Biochemist: The target is a DinB-like domain-containing protein from Bacillota: MSDDNSQNSIDSLHNAFNFQLDISWQMLQIHLKGLGDEECLWRPSSKGLHVVNELGIWKADWPDSEDYDIGPSSIAWITWHIIFWWSMVFDYSFGNGTLTREDIHWPGDMIVVREKIKQLYDDWKNRLAMVSDEEFLSCEKTKWPFEERPLYELAAWLNLELMKNASEIGYCRFLYASRKY

The starting design is a 64-residue minibinder: MSEAFEEAVDAVIESSDGDEPAAIVGLIAVTAAYTPGSPGKSRKAFIELLDRLRANPRFRFRRR

A model of the two together, with the target as the first chain:
């Protein structure tokens, strides 16, 4: 087995991750289409994760439990969760690593939410496209939550989480549409 | 978790037949299916599966 086989695998991984990101992004856009503030703030469960306005600042719940008994989160919370992970990963792996969970607020309405998520998506897509093979395999820049692991593992996990969150938003929209039955 | 989760993981590793990108894509899907709404569980499970993949001699993906 030669080093050429290892290089072909790295190129295939970049292509697979870019494809997955593109598909997950398109799924998210489908589910965000026509989504307004009333729907995103609707709580499918009174115990589910949500966002709370405190004196003009929208703060998101942090889970004490990930068990089924709290029920589904609101779409607002899920959009905050996308913003949270992309913001934290960018700061810790590519920035100065000073952001805290408490610094990341829900933007307050779906117009601003879409703008923020679009900006984070564009930044992430650009970084994926520009990452060298050495950086992709390197542990040098990967920080919390993937300390001392290759950057491609962090990229894979972010794609995984976006895929989950997009699907969860779509499912919550089905719940909202049928809430009167 | 389980027996079904472990069977799905084994199926991905076996069917990918040394193709590491295919295995990683499959493990992403399996992890997402078995950890809905749970970023903490998803991270822990995915890291464990990546370590298992890296330890498997059929896969020769290497760092630079």
């Amino acid at each position: 087995m030669s080093d050429d086989n290892s290089q072909n695998s790295i190129d295939s991984l970049h292509n697979a991750f870019n494809f997955q990101l593109d598909i997950s992004w398109q799924m998210l856009q489908i589910h965000l289409k026509g989504l307004g503030d009333e729907e995103c703030l609707w709580r499918p469960s009174s115990k589910g994760l949500h966002v709370v306005n405190e004196l003009g600042i929208w703060k998101a719940d942090w889970p004490d439990s990930e068990d089924y008994d709290i029920g589904p989160s609101s779409i607002a919370w899920i959009t905050w969760h996308i913003i949270f992970w992309w913001s934290m990963v960018f700061d810790y792996s590519f920035g100065n690593g000073t952001l805290t969970r408490e610094d990341i607020h829900w933007p307050g309405d779906m117009i601003v939410v879409r703008e923020k998520i679009k900006q984070l998506y564009d930044d992430w897509k650009n970084r994926l496209a520009m990452v060298s093979d050495e950086e992709f395999l390197s542990c040098e820049k990967t920080k919390w939550p993937f300390e001392e692991r290759p950057l491609y593992e962090l990229a894979a996990w972010l794609n995984l989480e976006l895929m989950k969150n997009a699907s969860e938003i779509g499912y919550c929209r089905f719940l909202y549409a049928s809430r009167k039955y | 978790m389980s027996e079904a989760f472990e069977e799905a993981v084994d199926a991905v590793i076996e069917s990918s037949d040394g193709d590491e990108p295919a295995a990683i894509v499959g493990l992403i899907a399996v992890t997402a299916a078995y950890t809905p709404g749970s970023p903490g569980k998803s991270r822990k499970a995915f890291i464990e599966l990546l370590d298992r993949l890296r330890a498997n001699p059929r896969f020769r993906f290497r760092r630079r």

How does it sit?

Structural biologist: Every structure and binding effect here is predicted, not measured. The binder's second and third helices lie against the target. Its Ile24, Ile28, Phe46 and Phe61 cover a largely hydrophobic surface that includes target Leu13, Phe17, Tyr152, Ala156, Trp157 and Leu160. The turn between those helices hydrogen-bonds to target Glu66, Lys164 and Glu168.

Biochemist: Each trial edits the incumbent, the best design so far. What does p.Leu50Ile do?

Structural biologist: It ranks lower. Binder Leu50, in the third helix, rests against target Glu153, whereas the variant cannot be placed with confidence. Isoleucine branches closer to the backbone, which may suit this helical site less well.

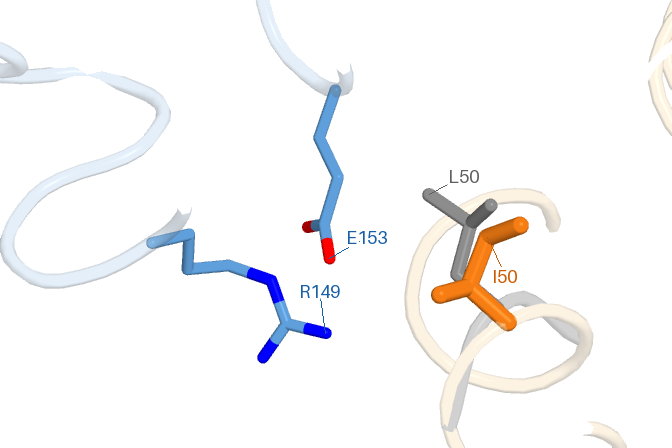
The p.Leu50Ile site near target Arg149 and Glu153, with the old side chain gray, the new one orange and target residues blue. Each close-up shows one of several predicted models, with close polar atoms joined by dashes; the description keeps to bonds found in a majority of the models.

Biochemist: And p.Arg54Gln, one turn along?

Structural biologist: Computed binding goes down. Binder Arg54 forms a salt bridge with target Glu153 and a hydrogen bond with Tyr152, despite the like charge of Arg149 nearby. The variant has no reliable pose, but glutamine may be too small to replace those contacts.

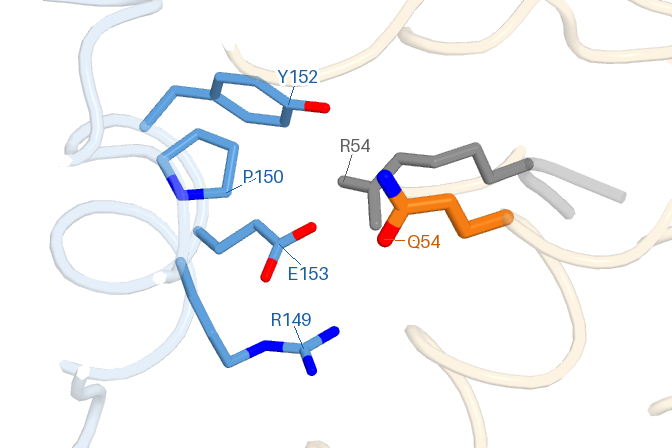
The p.Arg54Gln edit beside target Arg149, Tyr152 and Glu153.

Biochemist: What about p.Arg43Val, p.Phe46Arg, p.Asp51Arg and p.Phe61Leu together?

Structural biologist: That is a poorer predicted binder, with an uncertain pose. It puts a charge where binder Phe46 meets target Trp157 and Leu160, and turns Asp51's attraction to target Arg149 into likely repulsion. Positions 43 and 61 also lose bulk, so no single edit can be blamed.

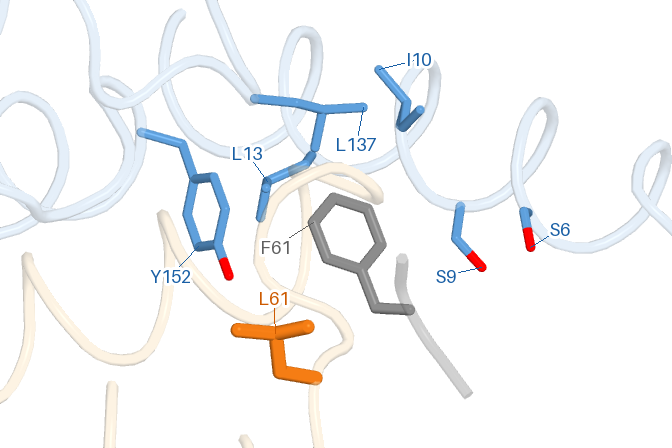
The p.Phe61Leu edit, overlaid on the earlier pose, near target Ile10, Leu13 and Tyr152.

Biochemist: Suppose we combine p.Arg43Asn, p.Leu50Arg and p.Arg62Ala?

Structural biologist: The modelled interaction gets weaker, and no clear placement emerges. Binder Arg43 lies along target Pro145, Phe146 and Trp157, which asparagine may struggle to reach. Leu50's packing is also at stake, while binder Arg62 only grazes target Leu137. The starting design remains the incumbent.

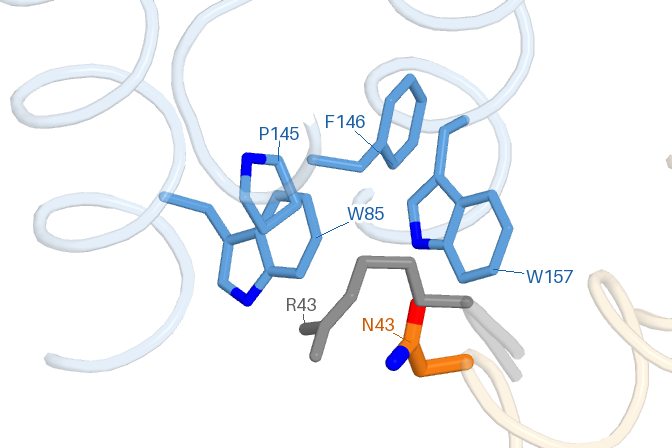
The p.Arg43Asn edit among target Pro145, Phe146 and Trp157.

Biochemist: How does p.Pro39Ser fare?

Structural biologist: It ranks far higher and becomes the incumbent. At the start of the binder's third helix, proline simply leans on target His81. Serine hydrogen-bonds to target His81 and Trp85 and nestles against Trp85 and Trp157. Binder Thr35 also gains a hydrogen bond to target Lys164. A small hydroxyl side chain seems to satisfy polar ring atoms that proline cannot.

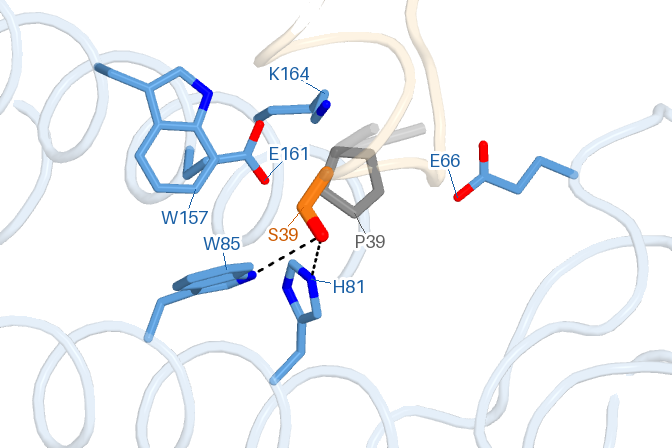
The p.Pro39Ser edit with target His81, Trp85 and Trp157.

Biochemist: What follows from p.Ala29Val, p.Ser42Trp and p.Arg60Tyr?

Structural biologist: Computed binding drops sharply, leaving no dependable pose. Binder Ala29 and Arg60 have little contact with the target, but Ser42 hydrogen-bonds to target Trp157 and Glu161. Crowding by tryptophan there is a plausible cause, though it is not isolated.

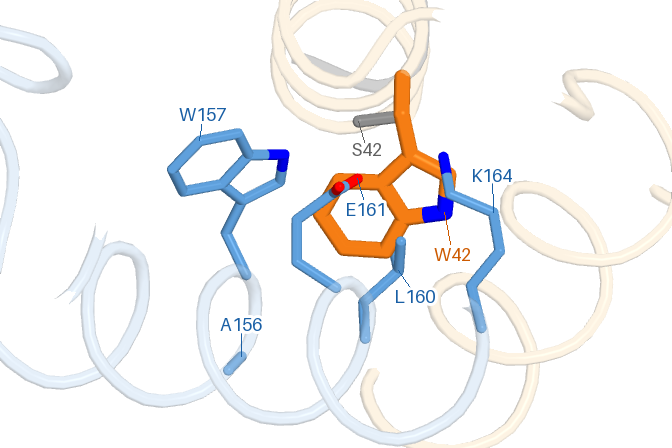
The p.Ser42Trp edit, overlaid on the earlier pose, near target Trp157, Glu161 and Lys164.

Biochemist: And p.Ile28Val, p.Thr31Val, p.Arg43Gln and p.Arg54Trp?

Structural biologist: They are predicted to stabilize the complex, and all are carried forward. In the second helix, binder Val28 keeps target Ala156 and Leu160 and adds Gln20, while Val31 offers Leu160 a fully nonpolar neighbor. Binder Gln43 retains target Phe146 and Trp157 but loses Pro145. Binder Trp54 packs against target Tyr152 and hydrogen-bonds to Glu153, with no positive charge beside Arg149.

Elsewhere, binder Val25 reaches target Phe17, while Ser42's hydrogen bond to target Trp157 and Thr35's new one disappear. The credit belongs to the set.

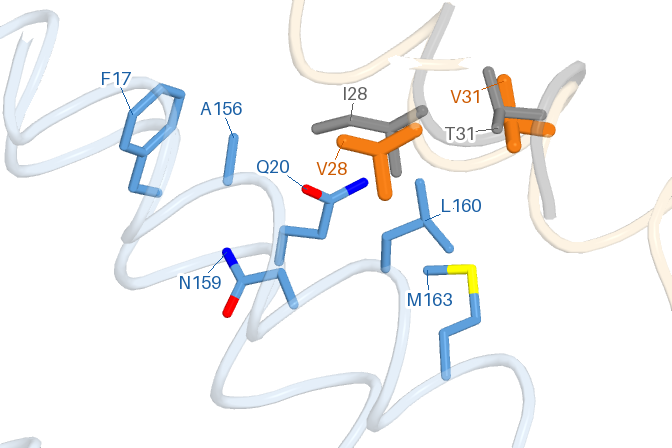
The p.Ile28Val and p.Thr31Val edits near target Gln20, Ala156 and Leu160.

Biochemist: What happens with p.Ile24Lys, p.Phe61Tyr, p.Arg62His and p.Arg64Glu?

Structural biologist: The variant is a much poorer predicted binder and has no trustworthy pose. Lysine brings charge to where binder Ile24 meets target Phe17 and Tyr152. In the binder's tail, the edits add a hydroxyl near target Leu13, remove the arginine now paired with target Glu153, and put an acid by target Leu137. Any of these could contribute.

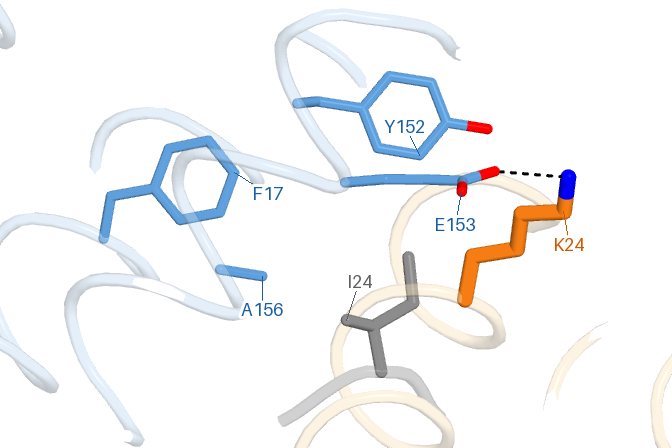
The p.Ile24Lys edit beside target Phe17 and Tyr152.

Biochemist: How about p.Pro21Met, p.Val31Ile, p.Ile47Ser and p.Arg62Gly?

Structural biologist: That ranks far lower, and its placement is unresolved. Larger side chains may crowd target Ser12, Leu13 and Leu160. Meanwhile, serine probably gives up binder Ile47's packing against target Phe146 and Arg149, and glycine cannot keep the salt bridge to target Glu153.

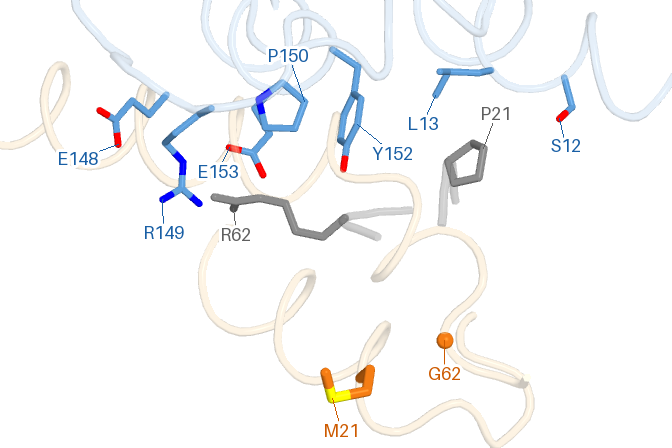
The p.Pro21Met and p.Arg62Gly edits, overlaid on the earlier pose, with target Ser12, Leu13, Arg149 and Glu153.

Biochemist: What do p.Val28Asn, p.Ser38Tyr and p.Ile47Asp give?

Structural biologist: A much weaker modelled interaction, without a settled pose. Binder positions 28 and 47 turn polar where they face target Leu160 and Phe146. In the turn, a bulky ring replaces binder Ser38, which hydrogen-bonds to target Glu66. Their separate effects are unknown.

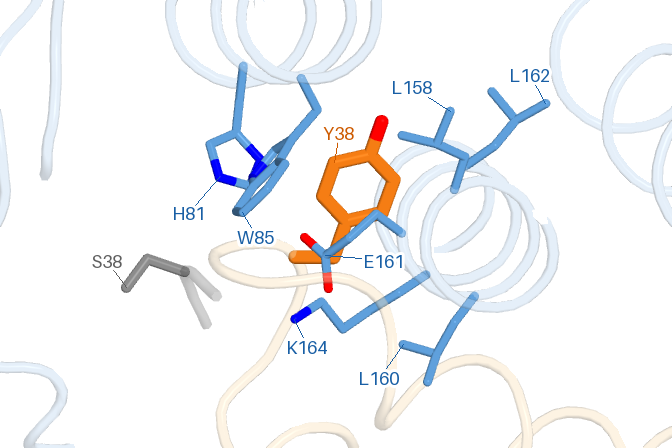
The p.Ser38Tyr edit, overlaid on the earlier pose, near target His81, Trp85, Glu161 and Lys164.

Biochemist: And p.Lys41Arg alone?

Structural biologist: It ranks about the same, so the incumbent stays. Binder Lys41 packs against and hydrogen-bonds to target Glu66, whereas arginine only brushes Glu66 and Tyr68. Binder Ala32 also loses target Lys164. The contacts do not explain why these losses matter so little.

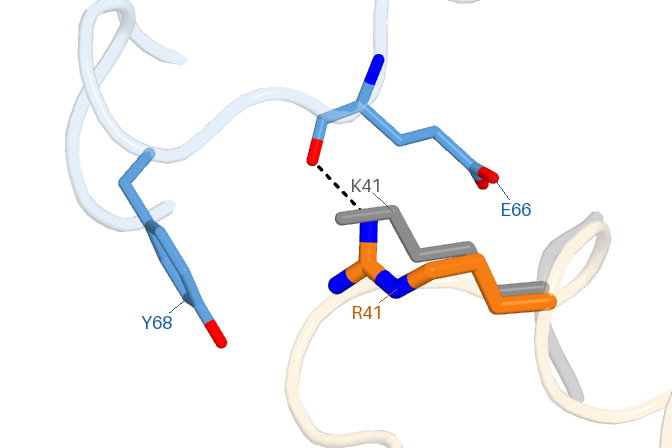
The p.Lys41Arg edit beside target Glu66 and Tyr68.

Biochemist: What of p.Val28Ser, p.Ser39Phe, p.Gln43Leu and p.Trp54Arg?

Structural biologist: They are predicted to destabilize the complex greatly. Binder Phe39 touches target Trp62, Pro63, Trp77 and His81, leaving serine's place against Trp85 and Trp157. Binder Ser28 hydrogen-bonds to target Gln20 but loses Ala156, and Leu43 keeps glutamine's partners. Binder Arg54 regains its salt bridge to target Glu153, but sits by Arg149's like charge and loses Tyr152. The new contacts apparently fail to repay the lost ones.

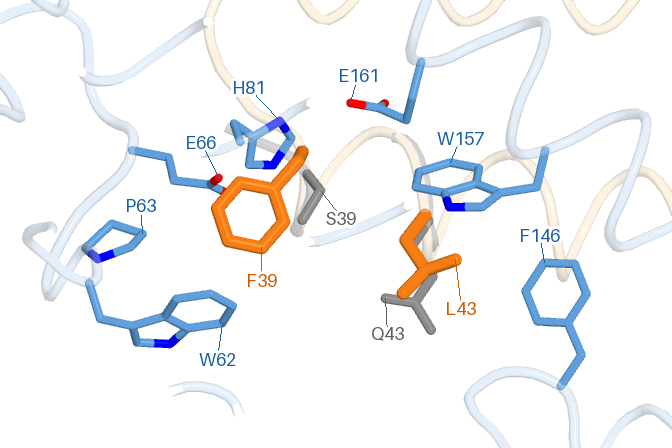
The p.Ser39Phe and p.Gln43Leu edits with target Trp62, Pro63, His81, Phe146 and Trp157.

Biochemist: What does p.Ile24Glu do?

Structural biologist: Computed binding falls steeply, and the pose becomes uncertain. This edit stands alone, suggesting that a charge is costly where binder Ile24 packs between target Phe17 and Tyr152. The earlier lysine variant fits that reading.

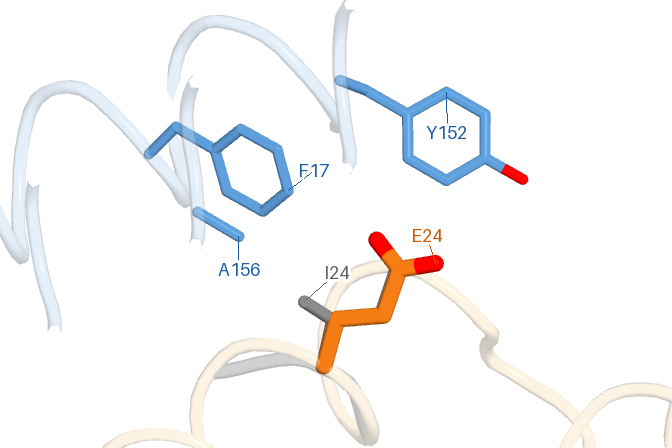
The p.Ile24Glu edit, overlaid on the earlier pose, near target Phe17, Tyr152 and Ala156.

Biochemist: And p.Pro21Ala, p.Lys41Arg and p.Ile47Leu together?

Structural biologist: They make a better predicted binder, which becomes the incumbent. Binder Ala21 still meets target Ser12 and Leu13, Leu47 still meets target Phe146 and Arg149, and Arg41 hydrogen-bonds to target Glu66. Binder Gly37 gains a backbone hydrogen bond to target Lys164, while Phe61 loses target Leu137. These small shifts hardly explain the gain. Arginine alone made little difference, so alanine and leucine, both good helix formers, may be helping.

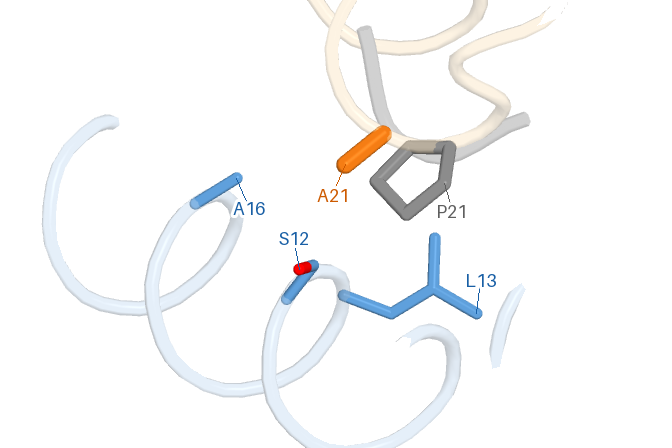
The p.Pro21Ala edit beside target Ser12, Leu13 and Ala16.

Biochemist: How do p.Val28Tyr, p.Arg60Glu, p.Phe61Met and p.Arg63Phe compare?

Structural biologist: The modelled interaction gets far weaker, with no convincing pose. Tyrosine may overfill binder Val28's space among target Gln20, Ala156 and Leu160. Methionine removes the ring lying against target Ile10, Leu13 and Tyr152. The binder's Arg60 and Arg63 have little target contact, though those edits cannot be cleared.

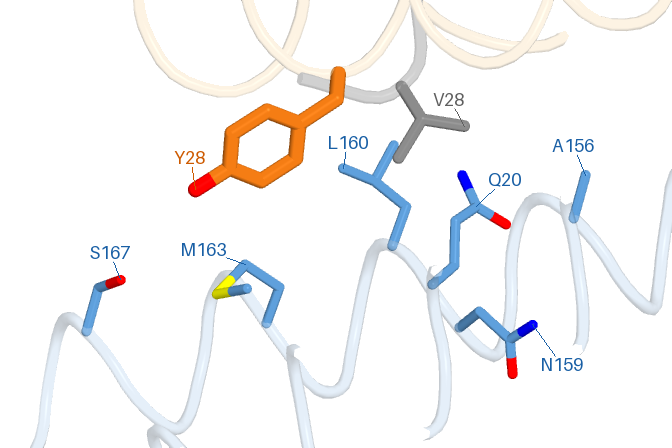
The p.Val28Tyr edit among target Gln20, Ala156, Leu160 and Met163.

Biochemist: Which design is best overall?

Structural biologist: The one carrying p.Pro21Ala, p.Ile28Val, p.Thr31Val, p.Pro39Ser, p.Lys41Arg, p.Arg43Gln, p.Ile47Leu and p.Arg54Trp. It ranks far higher than the start, with a confidently predicted interface.

Its sequence is: MSEAFEEAVDAVIESSDGDEAAAIVGLVAVVAAYTPGSSGRSQKAFLELLDRLWANPRFRFRRR

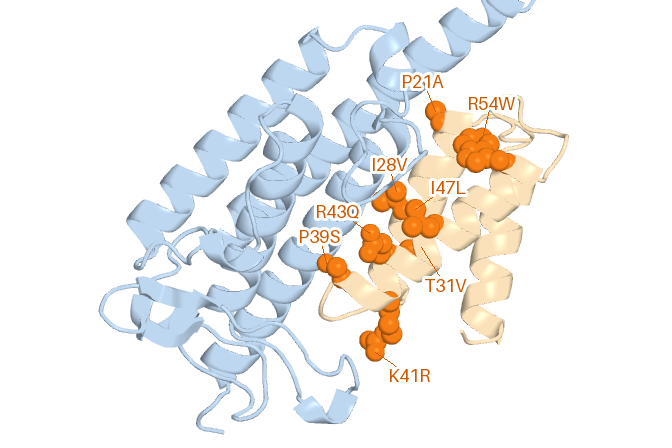
The whole final complex, with the target pale blue, the binder pale orange and side chains that differ from the start as orange spheres.

Biochemist: So what does this target want from a binder?

Structural biologist: The predictions favor a hydrophobic face with a compact, polar turn. The clearest evidence is for serine at binder position 39, hydrogen-bonding to target His81 and Trp85, and isoleucine at 24, against target Phe17 and Tyr152. Leucine is preferred to isoleucine at 50.

With less certainty, they favor small aliphatic side chains at binder positions 21, 28 and 31, leucine at 47, and phenylalanine at 46 and 61. The best design also keeps binder Ser38 and Ser42 near target Glu66 and Lys164, Gln43 against target Phe146, Asp51 paired with target Arg149, and Trp54 engaging target Tyr152 and Glu153.

They disfavor charge at binder position 24 and glutamine at 54. Combined edits also suggest avoiding bulky rings at 28, 38, 39 and 42, and polar replacements at 28, 46 and 47.